# Side-chain replacements in a nanobody against a DUF2267 protein

The starting design is a nanobody (VHH) that lies across the helices of a DUF2267 domain-containing protein from the Parcubacteria group, touching them with all three CDRs and part of its framework. Every structure and binding effect described here is a computed prediction, not a measurement.

Target: MDKELIRKALGANIVEELGLGILPEEQKINMLAAVTELIGVRLMARVHEALPEGDREAFVKSVEGGSPETLFPWLKERGVDFDQLLLEEIAKAKEDLKKRAQAVK

Starting design: QVQLVESGGGLVQAGGSLRLSCAASGRTGINYIMGWFRQAPGKERESVAAINLFLGAEHYADSVKGRFTISRDNSKNTVYLQMNSLKPEDTAVYYCAAGRMRGGLFSGSIDYWGQGTQVTVSS

Predicted structure:
């Protein structure tokens, strides 16, 4: 999935689905950043579990100090379907936000 | 521990462009979110743009969409803010910020702030 599709999937679509279009600009950007953070953390965990055990330490080190450009080819070589995992985590995060927003109301 | 150093601020006429740089020192990986905030005199500090380094996702305040672009240099610990079509309303001190991803709804804590760089847009 390219960066433009990721940006659209994490951007206005979530705002519209949650009815947050009336929020001040700062609140919208902060919420989108927080949702993206949640997706990122969950996806890191999913990738870790999908990797062979022998590759997991290298993955953790790459995340904490490596280049993003070398990481994604490395994952593909090890059979990790990053795009599918990302789409699943986006959908989960959208659902979690809907539940949390309803519970706070 | 991370230190953030901004550069690239200055005085520019309305309609002009500036490029801000934020050099991060210390241990920063792709498990960070980095971004830019600004504060005009007498106003609260507001988010301008953010980038999730793992996903590469970019977020912008509505007031700057289409005019500002956040980016990173993958070979360096540097994040940029390209500011085009500048308006007097963009006048502020701009701060680079970084936070390690921790997960959780409505999180997004900031661990590190830069010293700020002044941007002044004359009419």
């Amino acid at each position: 999935m390219d960066k433009e599709l990721i940006r659209k999937a994490l951007g206005a679509n979530i705002v519209e689905e949650l009815g947050l279009g009336i929020l001040p600009e700062e609140q919208k950007i902060n919420m989108l950043a927080a949702v993206t953070e949640l997706i990122g953390v969950r996806l890191m965990a999913r990738v870790h579990e999908a990797l062979p055990e022998g590759d997991r330490e290298a993955f953790v080190k790459s995340v904490e100090g490596g280049s993003p450009e070398t990481l994604f080819p490395w994952l593909k070589e090890r059979g990790v379907d990053f795009d599918q995992l990302l789409l699943e985590e986006i959908a989960k995060a959208k659902e979690d936000l809907k539940k949390r927003a309803q519970a706070v109301k | 521990q991370v230190q953030l150093v901004e550069s690239g601020g200055g005085l520019v006429q309305a309609g002009g462009s500036l490029r801000l740089s934020c050099a991060a020192s210390g241990r920063t990986g792709i498990n960070y979110i980095m971004g830019w905030f600004r504060q005009a005199p007498g106003k609260e500090r507001e988010s301008v743009a953010a980038i999730n380094l793992f996903l590469g996702a970019e977020h912008y305040a509505d007031s700057v969409k289409g005019r500002f672009t956040i980016s990173r240099d993958n070979s360096k610990n540097t994040v940029y803010l390209q500011m085009n079509s500048l308006k007097p309303e963009d006048t502020a001190v701009y701060y680079c910020a970084a936070g390690r991803m921790r997960g959780g709804l409505f999180s997004g804590s900031i661990d590190y702030w830069g010293q700020g760089t002044q941007v002044t847009v004359s009419s």

Numbering is sequential along each chain and follows no antibody scheme. In CDR1, I30 rests against target V63 and P68. In CDR2, F54 sits in a hydrophobic patch formed by target G40, L43, M44, F72 and F82, while N52, L55 and H59 gather around target T36. CDR3 hydrogen-bonds to target E37, and framework D62 forms a salt bridge with target K28.

## The loops along the target helix bearing E37

Trial 1 makes the CDR3 replacements R102N and G103I, at residues whose backbones both hydrogen-bond to target E37. Predicted binding is much weaker than for the starting design, and the variant cannot be placed reliably. A β-branched isoleucine may distort a turn that glycine allows, but neither replacement is tested alone.

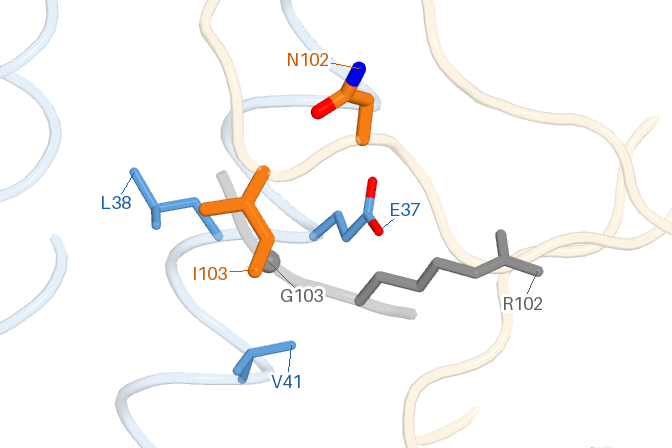
R102N and G103I laid onto the earlier pose near target E37, L38 and V41, with old side chains gray, new ones orange and target residues blue. The close-ups each come from a single predicted structure, whose polar contacts are dashed; some don't hold up in repeat predictions, and the text doesn't count them.

Trial 2 tries L53I in CDR2, where the leucine only grazes target P68. This is predicted to impair binding severely, and no dependable pose emerges. So faint a contact does not explain the result, though branching nearer the backbone could disturb the loop.

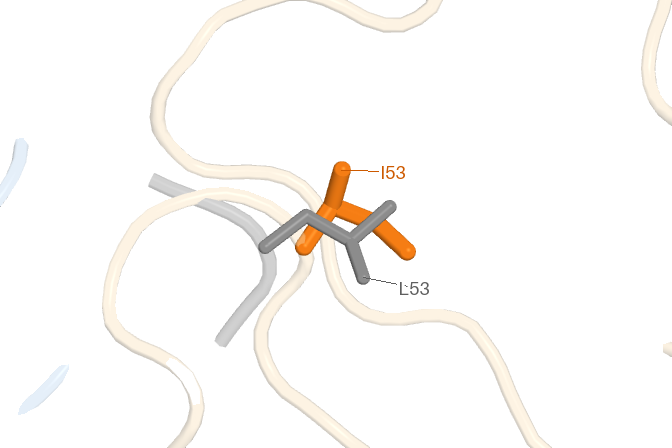
L53I, with no target residue close enough to be drawn.

Trial 3 introduces A50F at a CDR2 alanine that has no lasting contact with the target. The modelled interface improves, making this the best design so far. F50 lies against target I29, so the ring probably fills a hydrophobic gap that a methyl group cannot span.

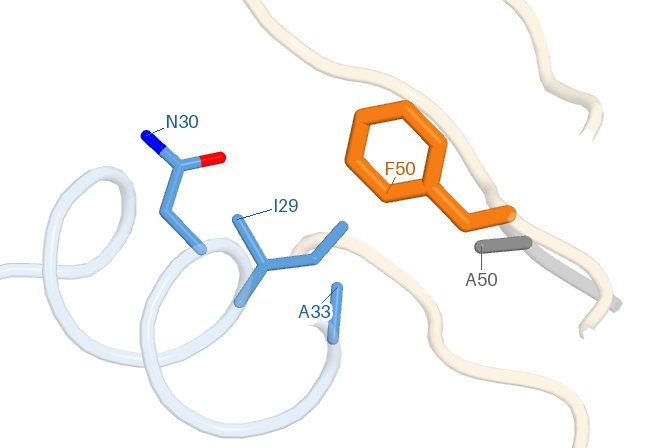
A50F beside target I29, N30 and A33.

## CDR1 and CDR3

Trial 4 combines I30F and M101L. Binder I30 touches target V63 and P68 and shares a backbone-to-backbone hydrogen bond with V63, while binder M101 lies on target E37 and M44. The modelled interface deteriorates sharply. The pose shifts, leaving F30 against target M44 and V63 without that hydrogen bond, and L101 against target A34. Binder N31, H59 and A61 also lose contacts, which suggests that the new shapes fit only by displacing the nanobody.

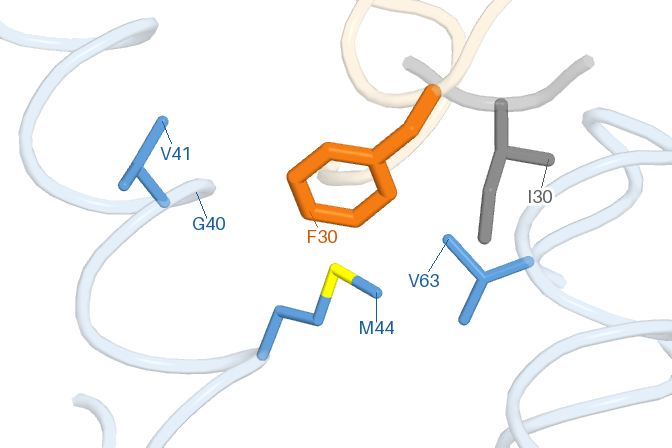
I30F with the old binder laid onto the new pose, near target G40, V41, M44 and V63.

Trial 5 makes G99R at a CDR3 glycine with no consistent target contact. Predicted binding is stronger, and R99 is carried forward with F50. The arginine forms a salt bridge with target E37, binder M101 gains packing against target G40 and V41, and the starting design's bond from G103 to target E37 is present again. Pairing the glutamate with a positive charge likely helps seat the loop.

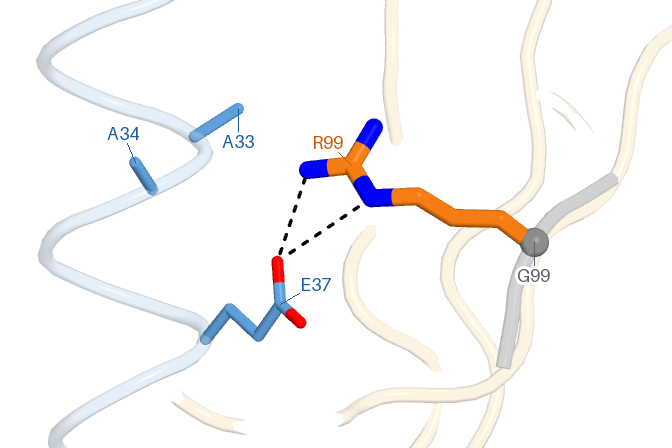
G99R near target A33, A34 and E37.

Trial 6 pairs I30M with G104D. Binder I30 has its contacts with target V63 and P68, and G104 just brushes target A34. The pair is predicted to improve binding, so both join the best design so far. M30 keeps the backbone bond and existing packing and also reaches target S67 and L71, whereas D104 sits near the like charge of target E37. The flexible methionine looks the likelier source of the gain, but its effect is not isolated.

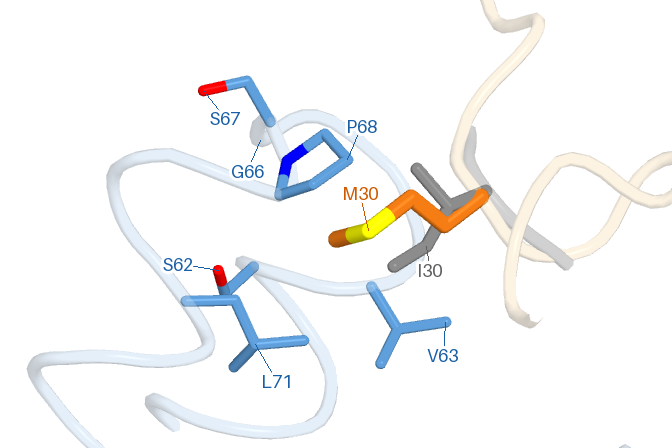
I30M among target V63, S67, P68 and L71.

## Around target T36 and E37

Trial 7 tests N52S and M101H. Binder N52 rests on target T36, and M101 spans target E37, G40, V41 and M44. Predicted binding is far weaker. S52 hardly reaches T36, and H101 retains only E37 and M44. Although binder L55 gains contact with T36, F54 and H59 lose some packing and G103 loses its hydrogen bond. Serine may be too short, histidine too rigid and polar, or both.

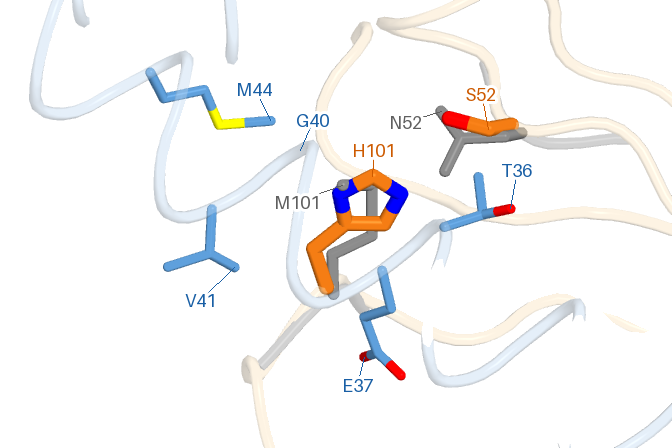
N52S and M101H along target T36, E37, G40, V41 and M44.

Trial 8 changes the same asparagine, still against target T36, through N52Y alone. The replacement is predicted to impair binding. Y52 contacts target A33, T36 and E37 and hydrogen-bonds to the A33 backbone, but binder F54 and M101 come away from target G40, and H59 from target A33. The ring seems to make its own contacts at its neighbours' expense.

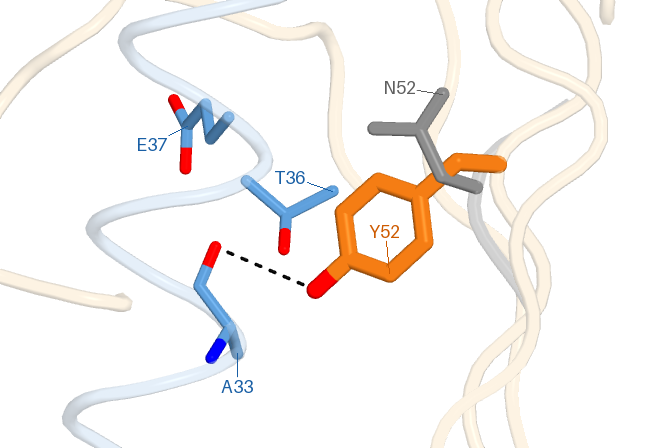
N52Y beside target A33, T36 and E37.

Trial 9, D104N, removes the binder's negative charge near target E37. Predicted binding is essentially unchanged, and D104 stays. N104 makes only glancing contact with E37, so the apparent repulsion probably costs little.

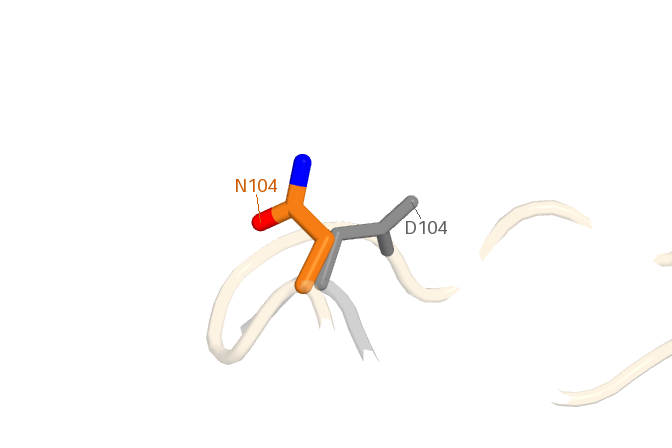
D104N, with no target residue near enough to be shown.

Trial 10 makes R102Q, where the arginine's backbone hydrogen-bonds to target E37. The modelled interface holds about level, and R102 is retained. Glutamine makes the same bond, as one would expect of a main-chain interaction.

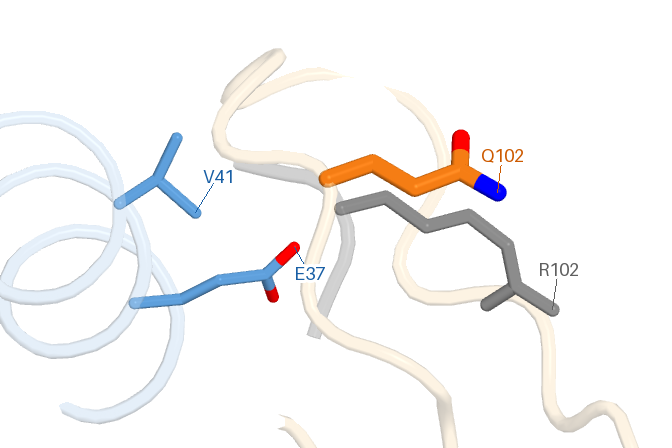
R102Q near target E37 and V41.

Trial 11 combines N52D with L105V. Binder N52 touches target T36, while L105 nestles against target A34, V35, L38 and R100. Together they are predicted to impair binding greatly. D52 still touches T36, but V105 is left skimming A34. The lost hydrophobic packing is a plausible cause, though a new acid in the vicinity of target E37 may also matter.

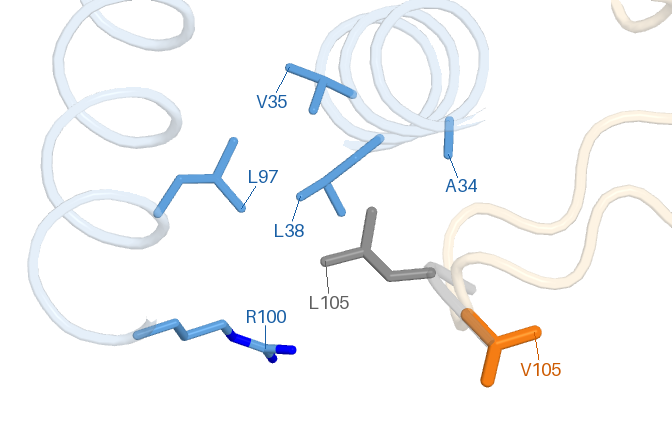
L105V facing target A34, V35, L38, L97 and R100.

Trial 12 tries G103S at the glycine whose backbone bonds to target E37. There is no appreciable change in predicted binding, and glycine stays. S103 lacks that bond and lightly touches target V41; binder M30 gains target F72, while L105 loses target V35. The bond appears dispensable here, or its loss is offset.

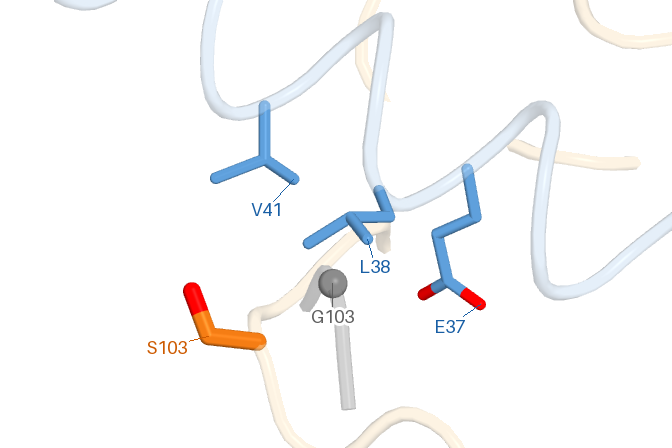
G103S near target E37, L38 and V41.

## The hydrophobic patch and the CDR3 rim

Trial 13 introduces L55R. In the best design so far, this CDR2 leucine lies against target L10, G40 and F82. Predicted binding becomes much weaker, with no trustworthy pose from which to read contacts. These nonpolar surroundings probably cannot compensate for burying a charge.

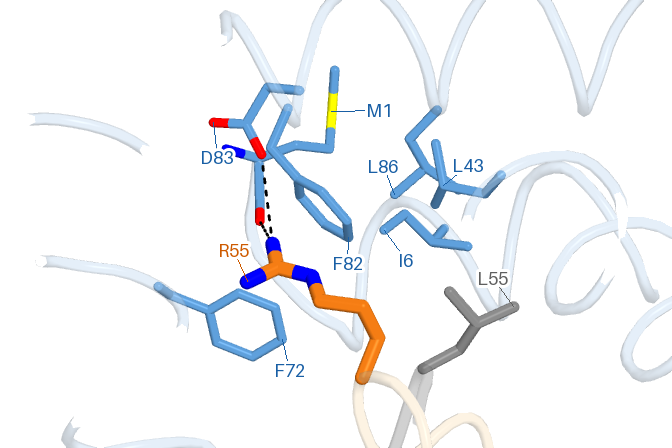
L55R with target residues including I6, L43, F72, F82 and L86.

Trial 14 makes R100N and F106Y in CDR3. Binder R100 scarcely contacts target E37, and binder F106 scarcely contacts the target's own R100. The modelled interface is about as good as before, and neither replacement is kept. N100 remains marginal and Y106 has no persistent contact, suggesting that these side chains contribute little directly.

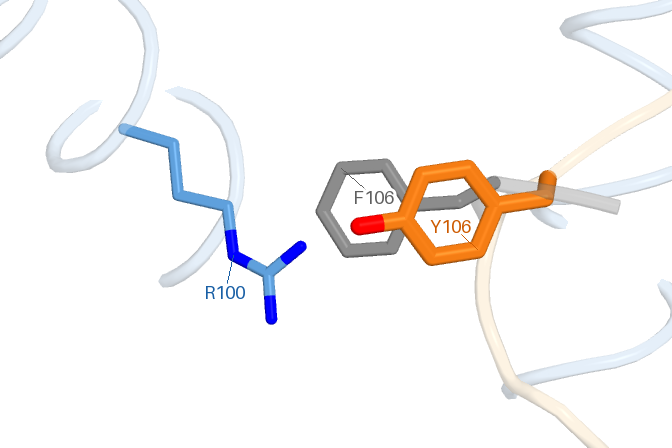
F106Y near target R100.

Trial 15 joins F54Y and L55F. Binder F54 sits among target G40, L43, M44, F72 and F82, with L55 against target L10, G40 and F82. The modelled interface deteriorates. Y54 loses F72, and F55 trades L10 for target T36, I39 and L86. Nearby contacts rearrange: binder M30 picks up F72, N52 exchanges packing on T36 for a bond to its backbone, and M101 loses target G40 and V41. The added hydroxyl, the added bulk or both may upset a close fit.

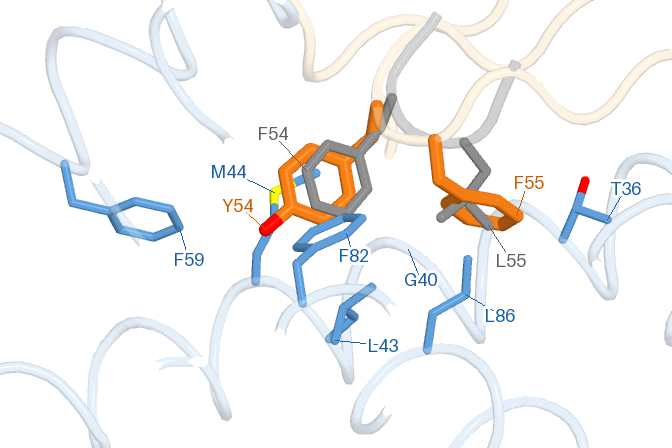
F54Y and L55F among target T36, G40, L43, M44, F82 and L86.

## The flanks and centre of the interface

Trial 16 tests M30F, replacing the methionine that touches target V63, S67, P68 and L71. Predicted binding is weaker. F30 preserves those contacts and the backbone bond and adds target S62 and G66, but binder F54 loses target F72. The rigid ring may hold CDR2 out of its best position, so broader local contact need not help.

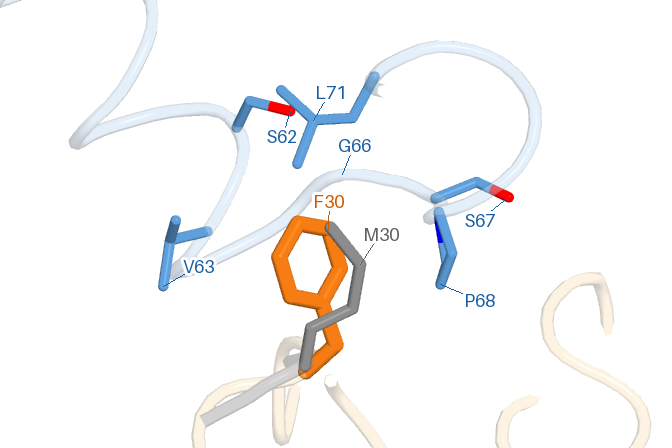
M30F among target S62, V63, G66, S67, P68 and L71.

Trial 17 makes G103R, again at the glycine bonded through its backbone to target E37. Predicted binding hardly moves, and the replacement is not adopted. R103 lies against target V41 but near the positive target R42, so gains and costs may cancel. Size alone is therefore unlikely to explain trial 1.

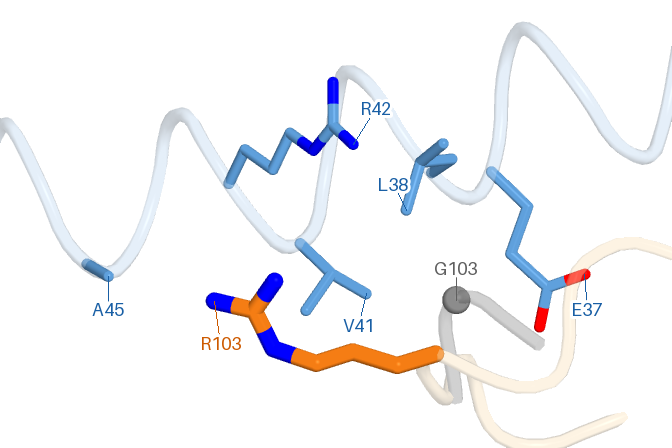
G103R near target E37, V41 and R42.

Trial 18 applies F50L to the ring resting on target I29. The modelled interface is much the same, and F50 remains. L50 also reaches I29, although framework S47 loses a hydrogen bond to target E26. This site seems to need hydrophobic reach more than aromaticity.

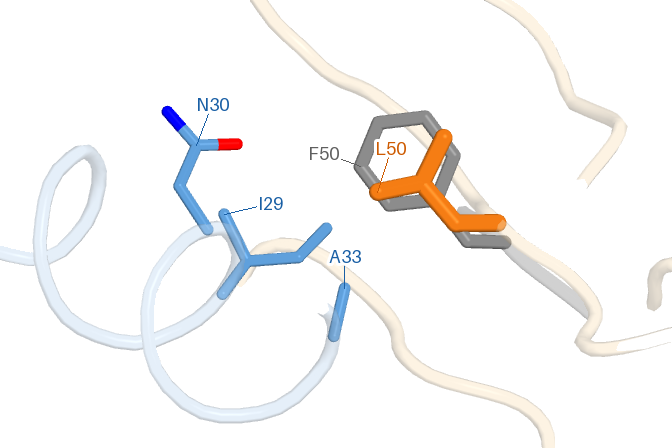
F50L beside target I29, N30 and A33.

Trial 19 combines N52L, at the contact with target T36, and R102K, at a backbone bond to target E37. These replacements are predicted to impair binding. K102 keeps the bond and L52 touches both T36 and E37, but binder L55 and M101 lose target G40, and H59 loses target A33. The resemblance to N52Y suggests crowding at position 52, although lysine's part is not tested separately.

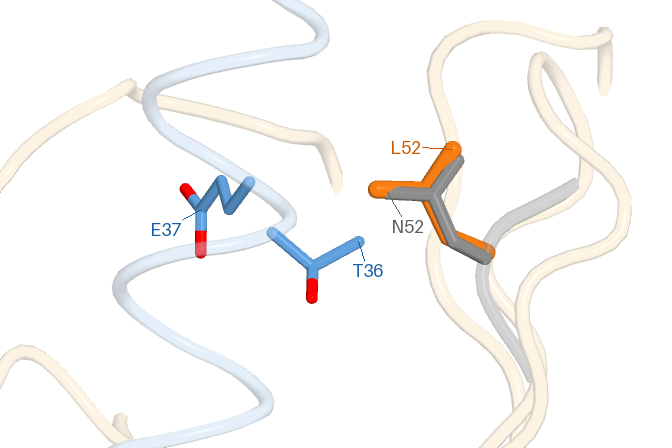
N52L beside target T36 and E37.

## The whole interface

The best design overall comes from trial 6 and carries I30M, A50F, G99R and G104D. Its predicted binding is much stronger than that of the starting design, and its interface is modelled with confidence.

Final design: QVQLVESGGGLVQAGGSLRLSCAASGRTGMNYIMGWFRQAPGKERESVAFINLFLGAEHYADSVKGRFTISRDNSKNTVYLQMNSLKPEDTAVYYCAARRMRGDLFSGSIDYWGQGTQVTVSS

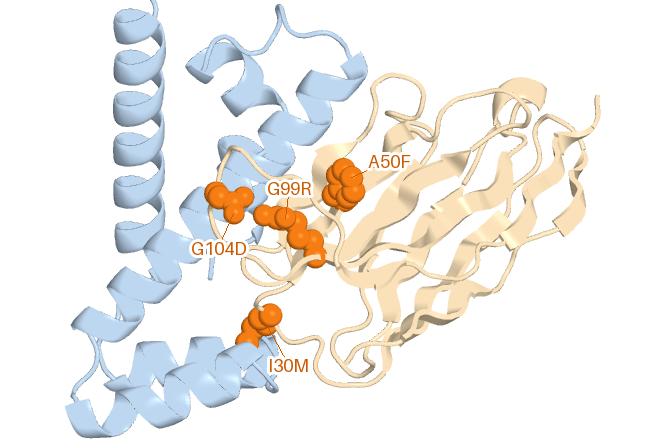
The final complex, with the target pale blue, the binder pale orange and the side chains that differ from the start as orange spheres.

The predictions favor a binder that lays hydrophobic side chains along the target's helices and meets target E37 with a positive charge at position 99 and CDR3 backbone hydrogen bonds. The packing comes from binder F54 and L55 around target F82, M101 across target G40, V41 and M44, and L105 near target V35 and L38. Phenylalanine or leucine at binder position 50 covers target I29, a flexible methionine at 30 suits the surface around target V63 and P68, and a compact, neutral asparagine at 52 fits beside target T36.

Binder positions 100, 102, 103, 104 and 106 each tolerate some change. The predictions argue against a charge at 55, isoleucine at 53 and bulky rings at 30 or 52. On the less direct evidence of paired replacements, they also discourage shortening L105, exchanging M101, enlarging F54 and L55 together, and combining N102 with I103. A larger side chain tends to be favored where it fills a gap and leaves its neighbours' contacts intact.